# Minibinder designs against a YhcH/YjgK/YiaL family protein

Target sequence, from Colibacter massiliensis (possibly a single domain): MYIGDLKQWEREEDNLPDYIKPWLQKLASARLDALPPDRYDLGNGNYLNIDEAVTLPAIRRQTECHRLYADVQILLEGEEIIGWQPLCDLGEMTKDNGAKDAYFYNPPVEKDRKIVMRRKRTFVVFFPSDGHRCLCAPTGGSGAVRKAVLKVKLPAGE

Starting binder, 83 residues: MSEEEEEEEKYRLAEALFRLIRRRFPHYEAGYYRDYDDYDDYYDYYPEPSDSTLRRAREILLSLVIGDDYDLEEARRMIRRLQ

Here is the predicted structure of the unmutated complex.
Amino acid sequence: MYIGDLKQWEREEDNLPDYIKPWLQKLASARLDALPPDRYDLGNGNYLNIDEAVTLPAIRRQTECHRLYADVQILLEGEEIIGWQPLCDLGEMTKDNGAKDAYFYNPPVEKDRKIVMRRKRTFVVFFPSDGHRCLCAPTGGSGAVRKAVLKVKLPAGE
Amino acid sequence: MSEEEEEEEKYRLAEALFRLIRRRFPHYEAGYYRDYDDYDDYYDYYPEPSDSTLRRAREILLSLVIGDDYDLEEARRMIRRLQ
Repeated sequence: MYIGDLKQWEREEDNLPDYIKPWLQKLASARLDALPPDRYDLGNGNYLNIDEAVTLPAIRRQTECHRLYADVQILLEGEEIIGWQPLCDLGEMTKDNGAKDAYFYNPPVEKDRKIVMRRKRTFVVFFPSDGHRCLCAPTGGSGAVRKAVLKVKLPAGE
Repeated sequence: MSEEEEEEEKYRLAEALFRLIRRRFPHYEAGYYRDYDDYDDYYDYYPEPSDSTLRRAREILLSLVIGDDYDLEEARRMIRRLQ
């Protein structure tokens, strides 16, 4: 897992794999709020989801991981907490949606490392070993969010 | 046109195109609010639009916002078509 700041993307890129680096400048300079909610094909297996969703209490959210993609997630509007746990701590898989490259788990919420997403500032990179419980509500309760989820295809032999 | 002027024009056209898409296709919705306990529906929320003009307009919009190969004249033509 990597947590960075889009306002410092030039500094952040040196800490990231080569297959992630090209995206930071684009994400930092892009006006992603001009894209309506959709899945956008970026070529070479990469795609961008612009999502509108509602947060829920963390106990009602599942943790997921991916095997073929890394996630780059950015909050555009609203408030979101993301819970993180390493894959080895997630326990038994509760749902296999491998056709969509999504594998779900229900680990104890109290073991989450909490990521407070700063609107248009925080970017988080989730690799295959990163279990992430997305769309968790902050203390103030559930609310609407708008977010970007960039799916970066992992290089062969990773 | 300077690089700064081109960048400003790019985003001006993207904003205009976004507004026109919403006006001309008001019943098209992708990426709904996710219900709790409904994570499988999240992966089904992005159906391919059947309207070819809408598909092309969204491709042009994507290129203006994050793409490497945008075409400002194509964007202007699409905006005129949707007005």

The starting binder covered a hydrophobic patch around target L32, L35, P36, Y40 and L42, mainly with its first and fourth helices. Its tyrosine-rich middle reached a more polar surface around target D51, E64 and K100. All structures and binding effects here came from computation, with no measurement behind them. Swaps name binder residues, and each design was compared with the baseline, the best design up to that point.

## 1. Y39→N

Y39→N was expected to make little difference to binding. In the binder's third helix, the tyrosine had rested against target Q62 and F104, while the shorter asparagine found no lasting partner. Binder R34 gained a salt bridge to target D51, which may have offset the loss. The baseline stood.

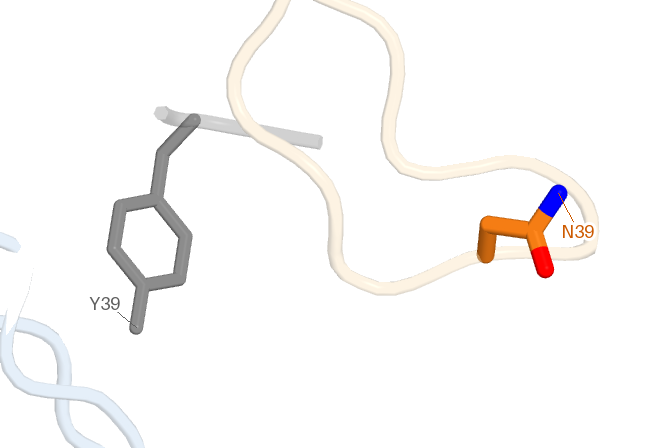
Y39→N with the old binder overlaid on the new pose, old side chain gray and new one orange; target residues, blue in close-ups, are too distant to appear here. Throughout, dashed lines are the polar contacts of just the one model drawn; the text goes by what most predictions agree on, which may be fewer bonds.

## 2. L62→M

Predicted binding stayed about level with L62→M. This fourth-helix position kept target Y40 and L42 but let go of L35. A flexible hydrophobic chain apparently served about as well as a branched one, and leucine stayed.

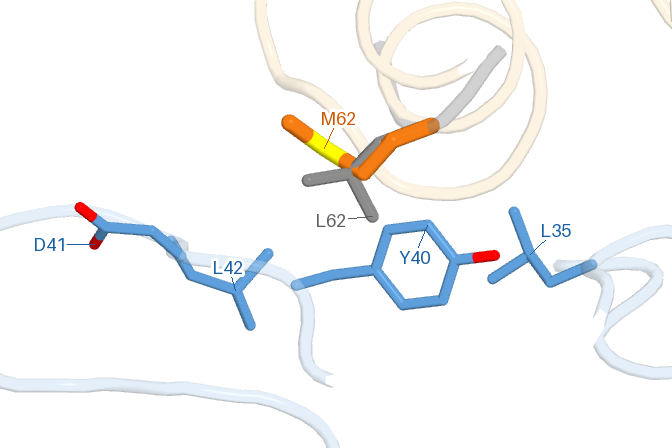
L62→M beside target L35, Y40, D41 and L42.

## 3. F18→Y

F18→Y was expected neither to help nor to hurt. The first-helix ring still met target P36, but lost A34, and its added hydroxyl made no hydrogen bond to the target. The swap was not kept.

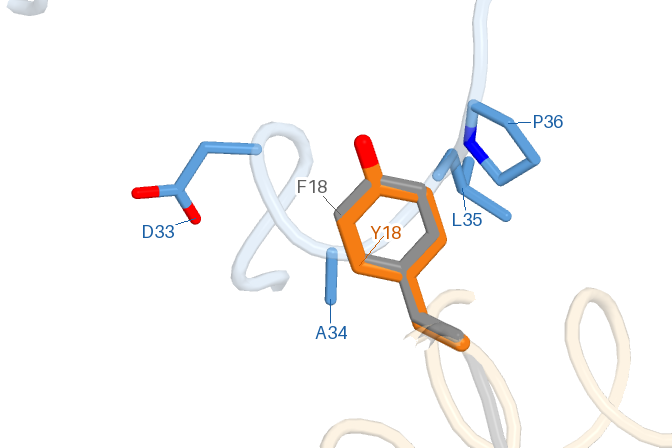
F18→Y beside target D33, A34, L35 and P36.

## 4. F18→R

F18→R was expected to help. Arginine preserved the contacts with target A34 and P36 and added a hydrogen bond to the backbone of target D33. A long carbon chain with a donor at its tip can do both jobs, which probably outweighed the nearby positive charge of target R146. This became the baseline.

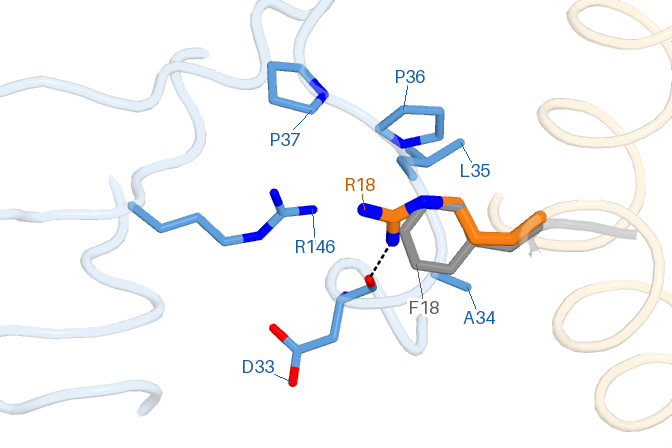
F18→R with target D33 through P37 and R146.

## 5. R18→K

A further gain was predicted for R18→K. Lysine held the same contacts with target D33, A34 and P36 without crowding R146. Reduced repulsion may have contributed, as may a new hydrogen bond from binder Y11 to the backbone of target R31. Lysine was carried forward.

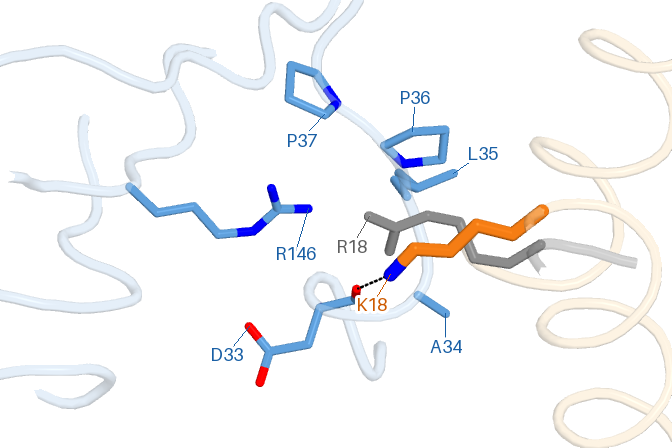
R18→K with target D33 through P37 and R146.

## 6. K18→L

K18→L was expected to hurt. Leucine still touched target A34 and P36 but could not donate a hydrogen bond to the D33 backbone, and the contacts around target R31 rearranged. Hydrophobic contact alone seemed to serve this position less well, so lysine remained.

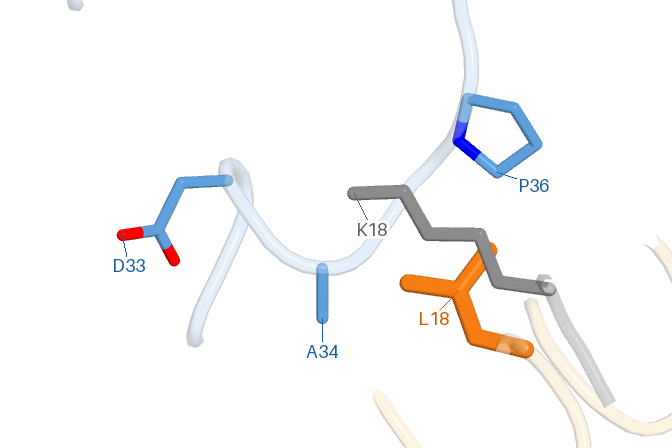
K18→L near target D33, A34 and P36.

## 7. Y11→E + Y46→L

Together, Y11→E + Y46→L lowered predicted binding. Binder Y11 had lain against target R31 and bonded to its backbone. Binder Y46, in a loop, had covered target D38 and R39 and hydrogen-bonded to D51. Neither replacement held on to the target, and the binder moved. Each tyrosine had supplied both a broad ring and a polar bond, but their shares of the loss could not be separated. Both were retained.

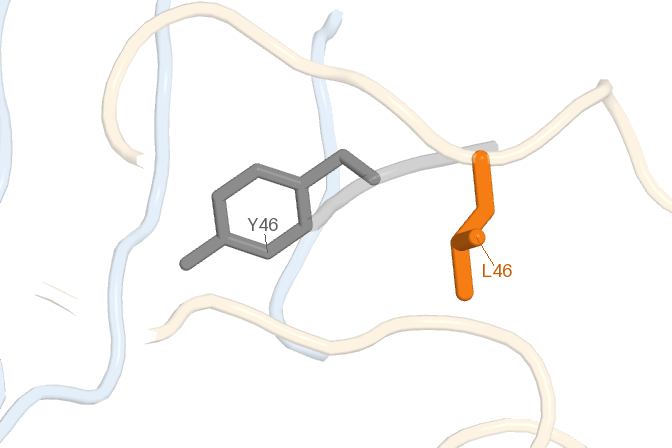
Y46→L with the old binder overlaid on the new pose and no target residue near enough to draw.

## 8. I66→M + G67→R

The pair I66→M + G67→R was expected to help. At the end of the fourth helix, methionine kept target K26 and reached on to L48. In the following loop, arginine bonded to the backbone of target D41, where glycine had offered nothing. Longer reach could have paid off at either position, and both swaps entered the baseline.

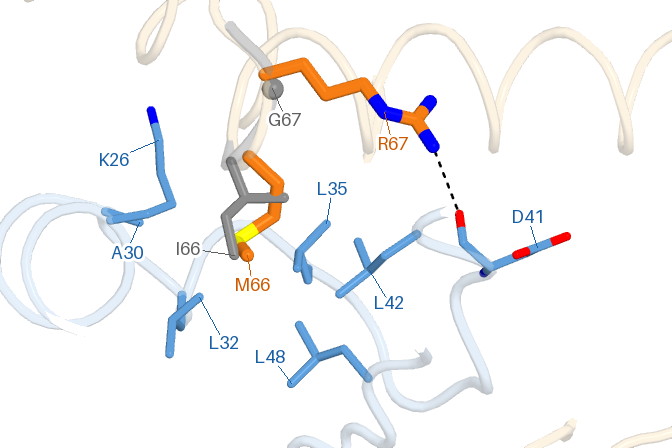
I66→M + G67→R among target K26, A30, L32, L35, D41, L42 and L48.

## 9. L62→F

With L62→F, binding was expected to suffer. The ring touched target L35 as well as Y40 and L42, so its own contacts did not explain the decline. Elsewhere, binder G31 lost a backbone hydrogen bond to target E52, suggesting that the bulk was accommodated at a cost. The baseline was unchanged.

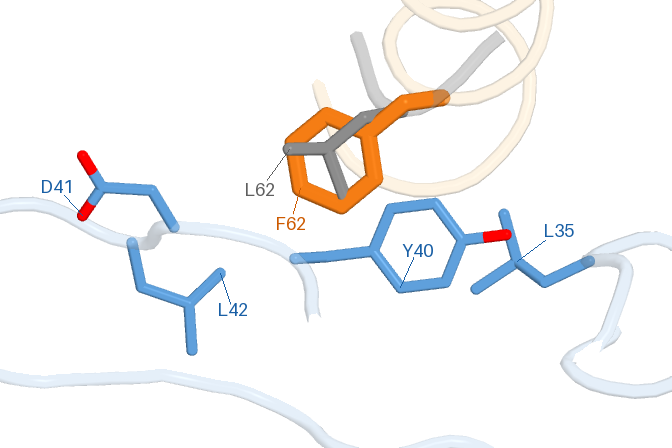
L62→F against target L35, Y40, D41 and L42.

## 10. Y32→R

Y32→R was also expected to hurt. In the second helix, tyrosine had leaned on target P37 and E52, whereas arginine only grazed them and formed no salt bridge. Binder G31 again lost its backbone bond to target E52. In this pose arginine seemed a poor substitute for the ring, and it was set aside.

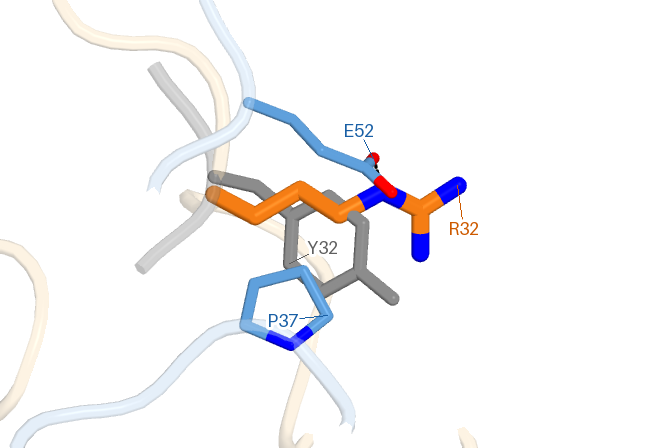
Y32→R near target P37 and E52.

## 11. K18→R + Y32→R + D44→G + L62→F

The combination K18→R + Y32→R + D44→G + L62→F was expected to help. The binder settled into a different position. Its R18 bonded to the backbones of target D33 and L35, its R32 formed a salt bridge with target D38, and its F62 covered target L35, Y40 and L42. Binder Y28 and E29 came onto target P36, while G44 gave up the aspartate's salt bridge to target K100.

R32 and F62 had each been unfavorable alone, and lysine had outperformed arginine at 18. Glycine may have let the loop adjust so that these side chains fitted together, but it was never tested alone. All four swaps were carried forward.

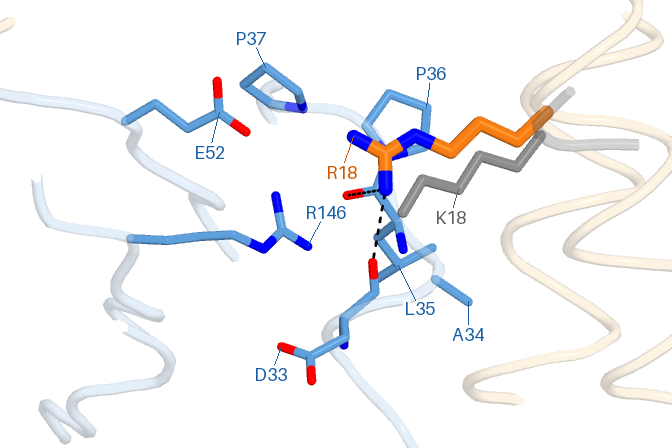
K18→R with target D33 through P37, E52 and R146.

## 12. Y33→V + D41→E

Predicted binding improved with Y33→V + D41→E. Neither old residue had been engaging the target in the baseline. The compact valine sat against target E52 from its loop, while the longer glutamate in the third helix merely brushed target K95. Valine made the clearer contact, though the pairing left the credit uncertain. Both joined the baseline.

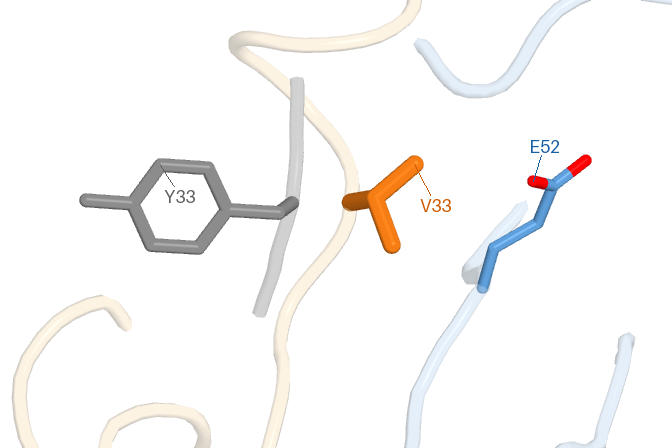
Y33→V next to target E52.

## 13. V33→T

No real change was expected from V33→T. Threonine, similar in shape to valine, kept the contact with target E52 and added a hydrogen bond to it. That bond may only have repaid the cost of taking polar groups away from water. Valine stayed.

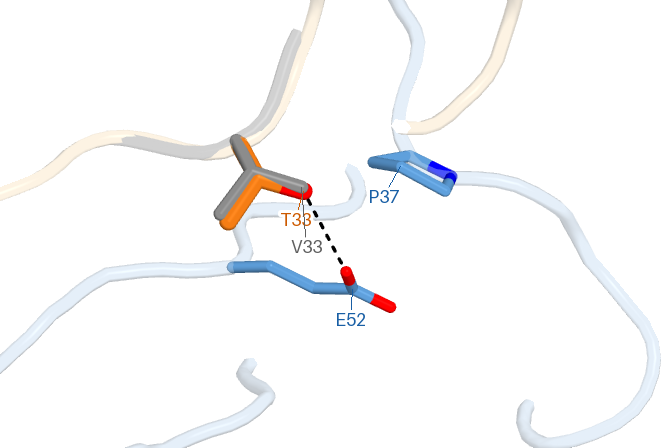
V33→T next to target P37 and E52.

## 14. R18→Y + D37→N

R18→Y + D37→N was expected to hurt badly. Tyrosine still covered target A34, L35 and P36 and bonded to R146, but arginine's backbone bonds and its salt bridge to target E52 disappeared. Neutralizing binder loop residue 37 broke its salt bridge to target R60, and binder Y28 and E29 left target P36. Either lost charge could have mattered, and the pair was dropped.

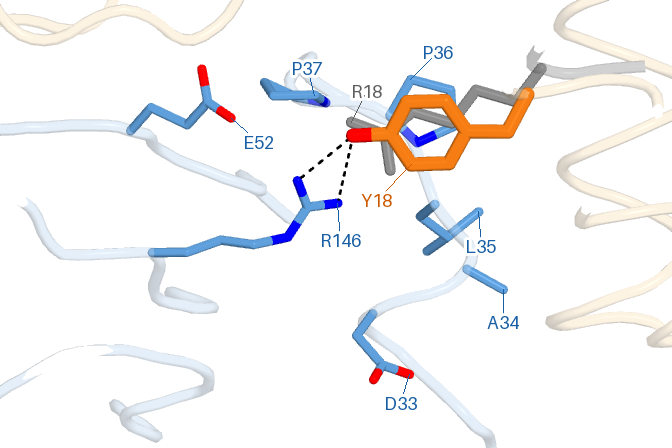
R18→Y with target D33 through P37, E52 and R146.

## 15. A14→L + E29→I + F62→H + R67→Y

A large loss was predicted for A14→L + E29→I + F62→H + R67→Y. Binder L14 made firmer contact with target A34, and Y67 bonded to the target D41 backbone, which R67 had by then released. However, binder I29 scarcely reached target P36 and P37, and the more polar H62 kept target Y40 while losing L35 and L42. Thinner coverage of these nonpolar surfaces was a plausible cause, though no swap was isolated. None was kept.

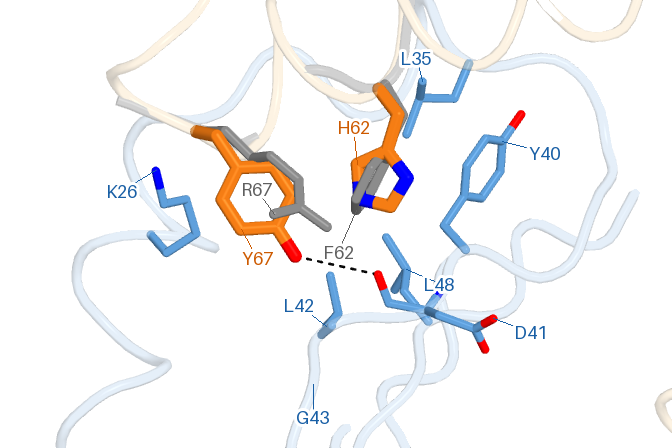
F62→H + R67→Y among target K26, L35, Y40, D41, L42, G43 and L48.

## 16. E29→D

On its own, E29→D was expected to hurt. The second-helix glutamate had stretched along target P36 and P37, which aspartate, one carbon shorter, hardly met. Binder D37 also lost its salt bridge to target R60. Because the charge was unchanged, reach was the likelier requirement. Glutamate remained.

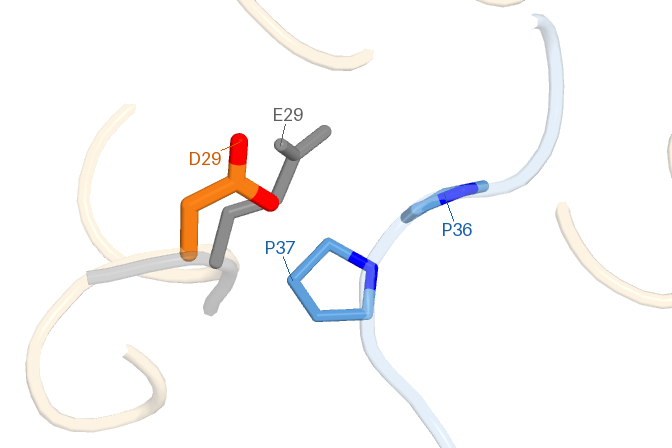
E29→D beside target P36 and P37.

## 17. V65→Y

V65→Y was expected to hurt considerably. Valine in the fourth helix had nestled against target L32 and L35. Tyrosine left L32 and spread toward target R31 and A34, while binder E8 and Y11 lost their polar bonds to R31 and binder R18 lost its bond to target D33. The ring seemed too large for the space, and valine stayed.

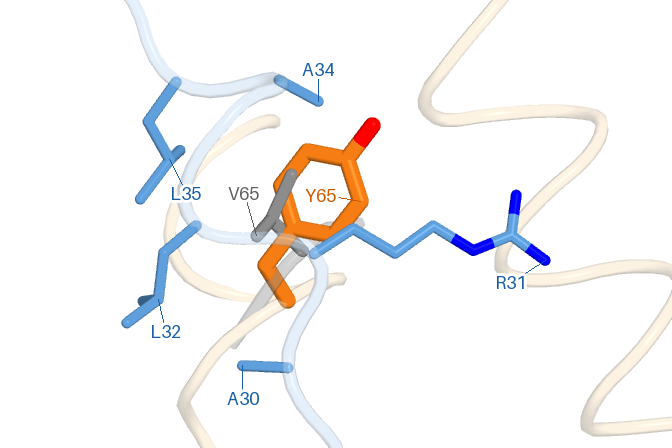
V65→Y among target A30, R31, L32, A34 and L35.

## 18. Y28→L

Predicted binding fell sharply with Y28→L. This second-helix tyrosine had lain over target P36 and D38 and hydrogen-bonded to D38. Leucine kept none of this, and binder R18 and E29 also lost P36. The ring and hydroxyl probably steadied the whole cluster, so the swap was discarded.

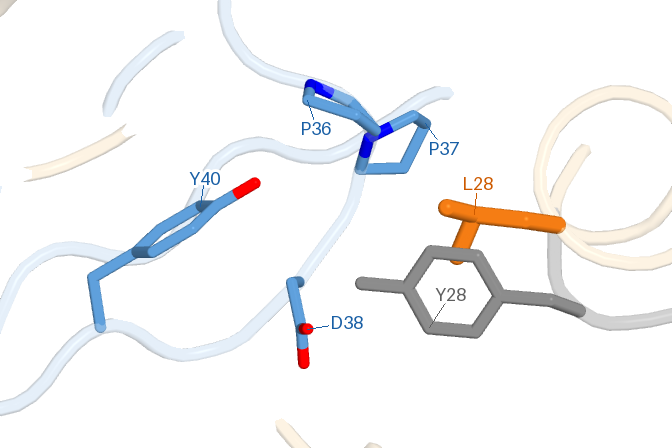
Y28→L near target P36, P37, D38 and Y40.

## The resulting binder

Design 12 was the best overall, with a confidently modelled interface and far better predicted binding than the start. It carried F18→R + Y32→R + Y33→V + D41→E + D44→G + L62→F + I66→M + G67→R.

Final sequence: MSEEEEEEEKYRLAEALRRLIRRRFPHYEAGRVRDYDDYDEYYGYYPEPSDSTLRRAREILFSLVMRDDYDLEEARRMIRRLQ

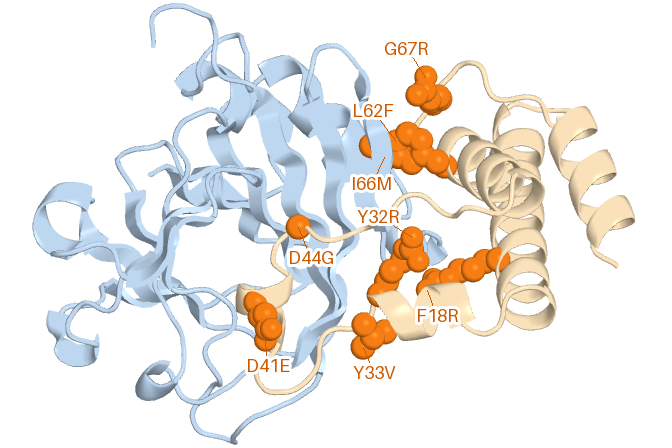
The final complex, with the target pale blue, the binder pale orange and side chains changed from the start as orange spheres.

## What the predictions favor

Around target D33 through D38, the predictions favored side chains that combine nonpolar contact with a polar tip: arginine or lysine at binder 18, tyrosine at 28 and full-length glutamate at 29. The patch formed by target L32, L35, Y40, L42 and L48 suited hydrophobic residues at binder 62, 65 and 66, with 65 kept small. Valine and threonine served about equally at binder 33. Binder F62 and R32 were favored only in combination with other swaps.

The final model also paired binder E8, D37, D40, R58 and D68 with target R31, R60, R61, D38 and K26, respectively. Binder Y11, Y39, Y43 and Y46 each supplied ring contact and hydrogen bonding. These roles were not tested singly in the final pose.

The predictions argued against leucine at binder 18 or 28, a shorter chain at 29, a bulky ring at 65, and replacing Y11 and Y46 together. They also disfavored removing the charges at 18 and 37 together. An added contact was worth little when it came with the loss of neighboring ones.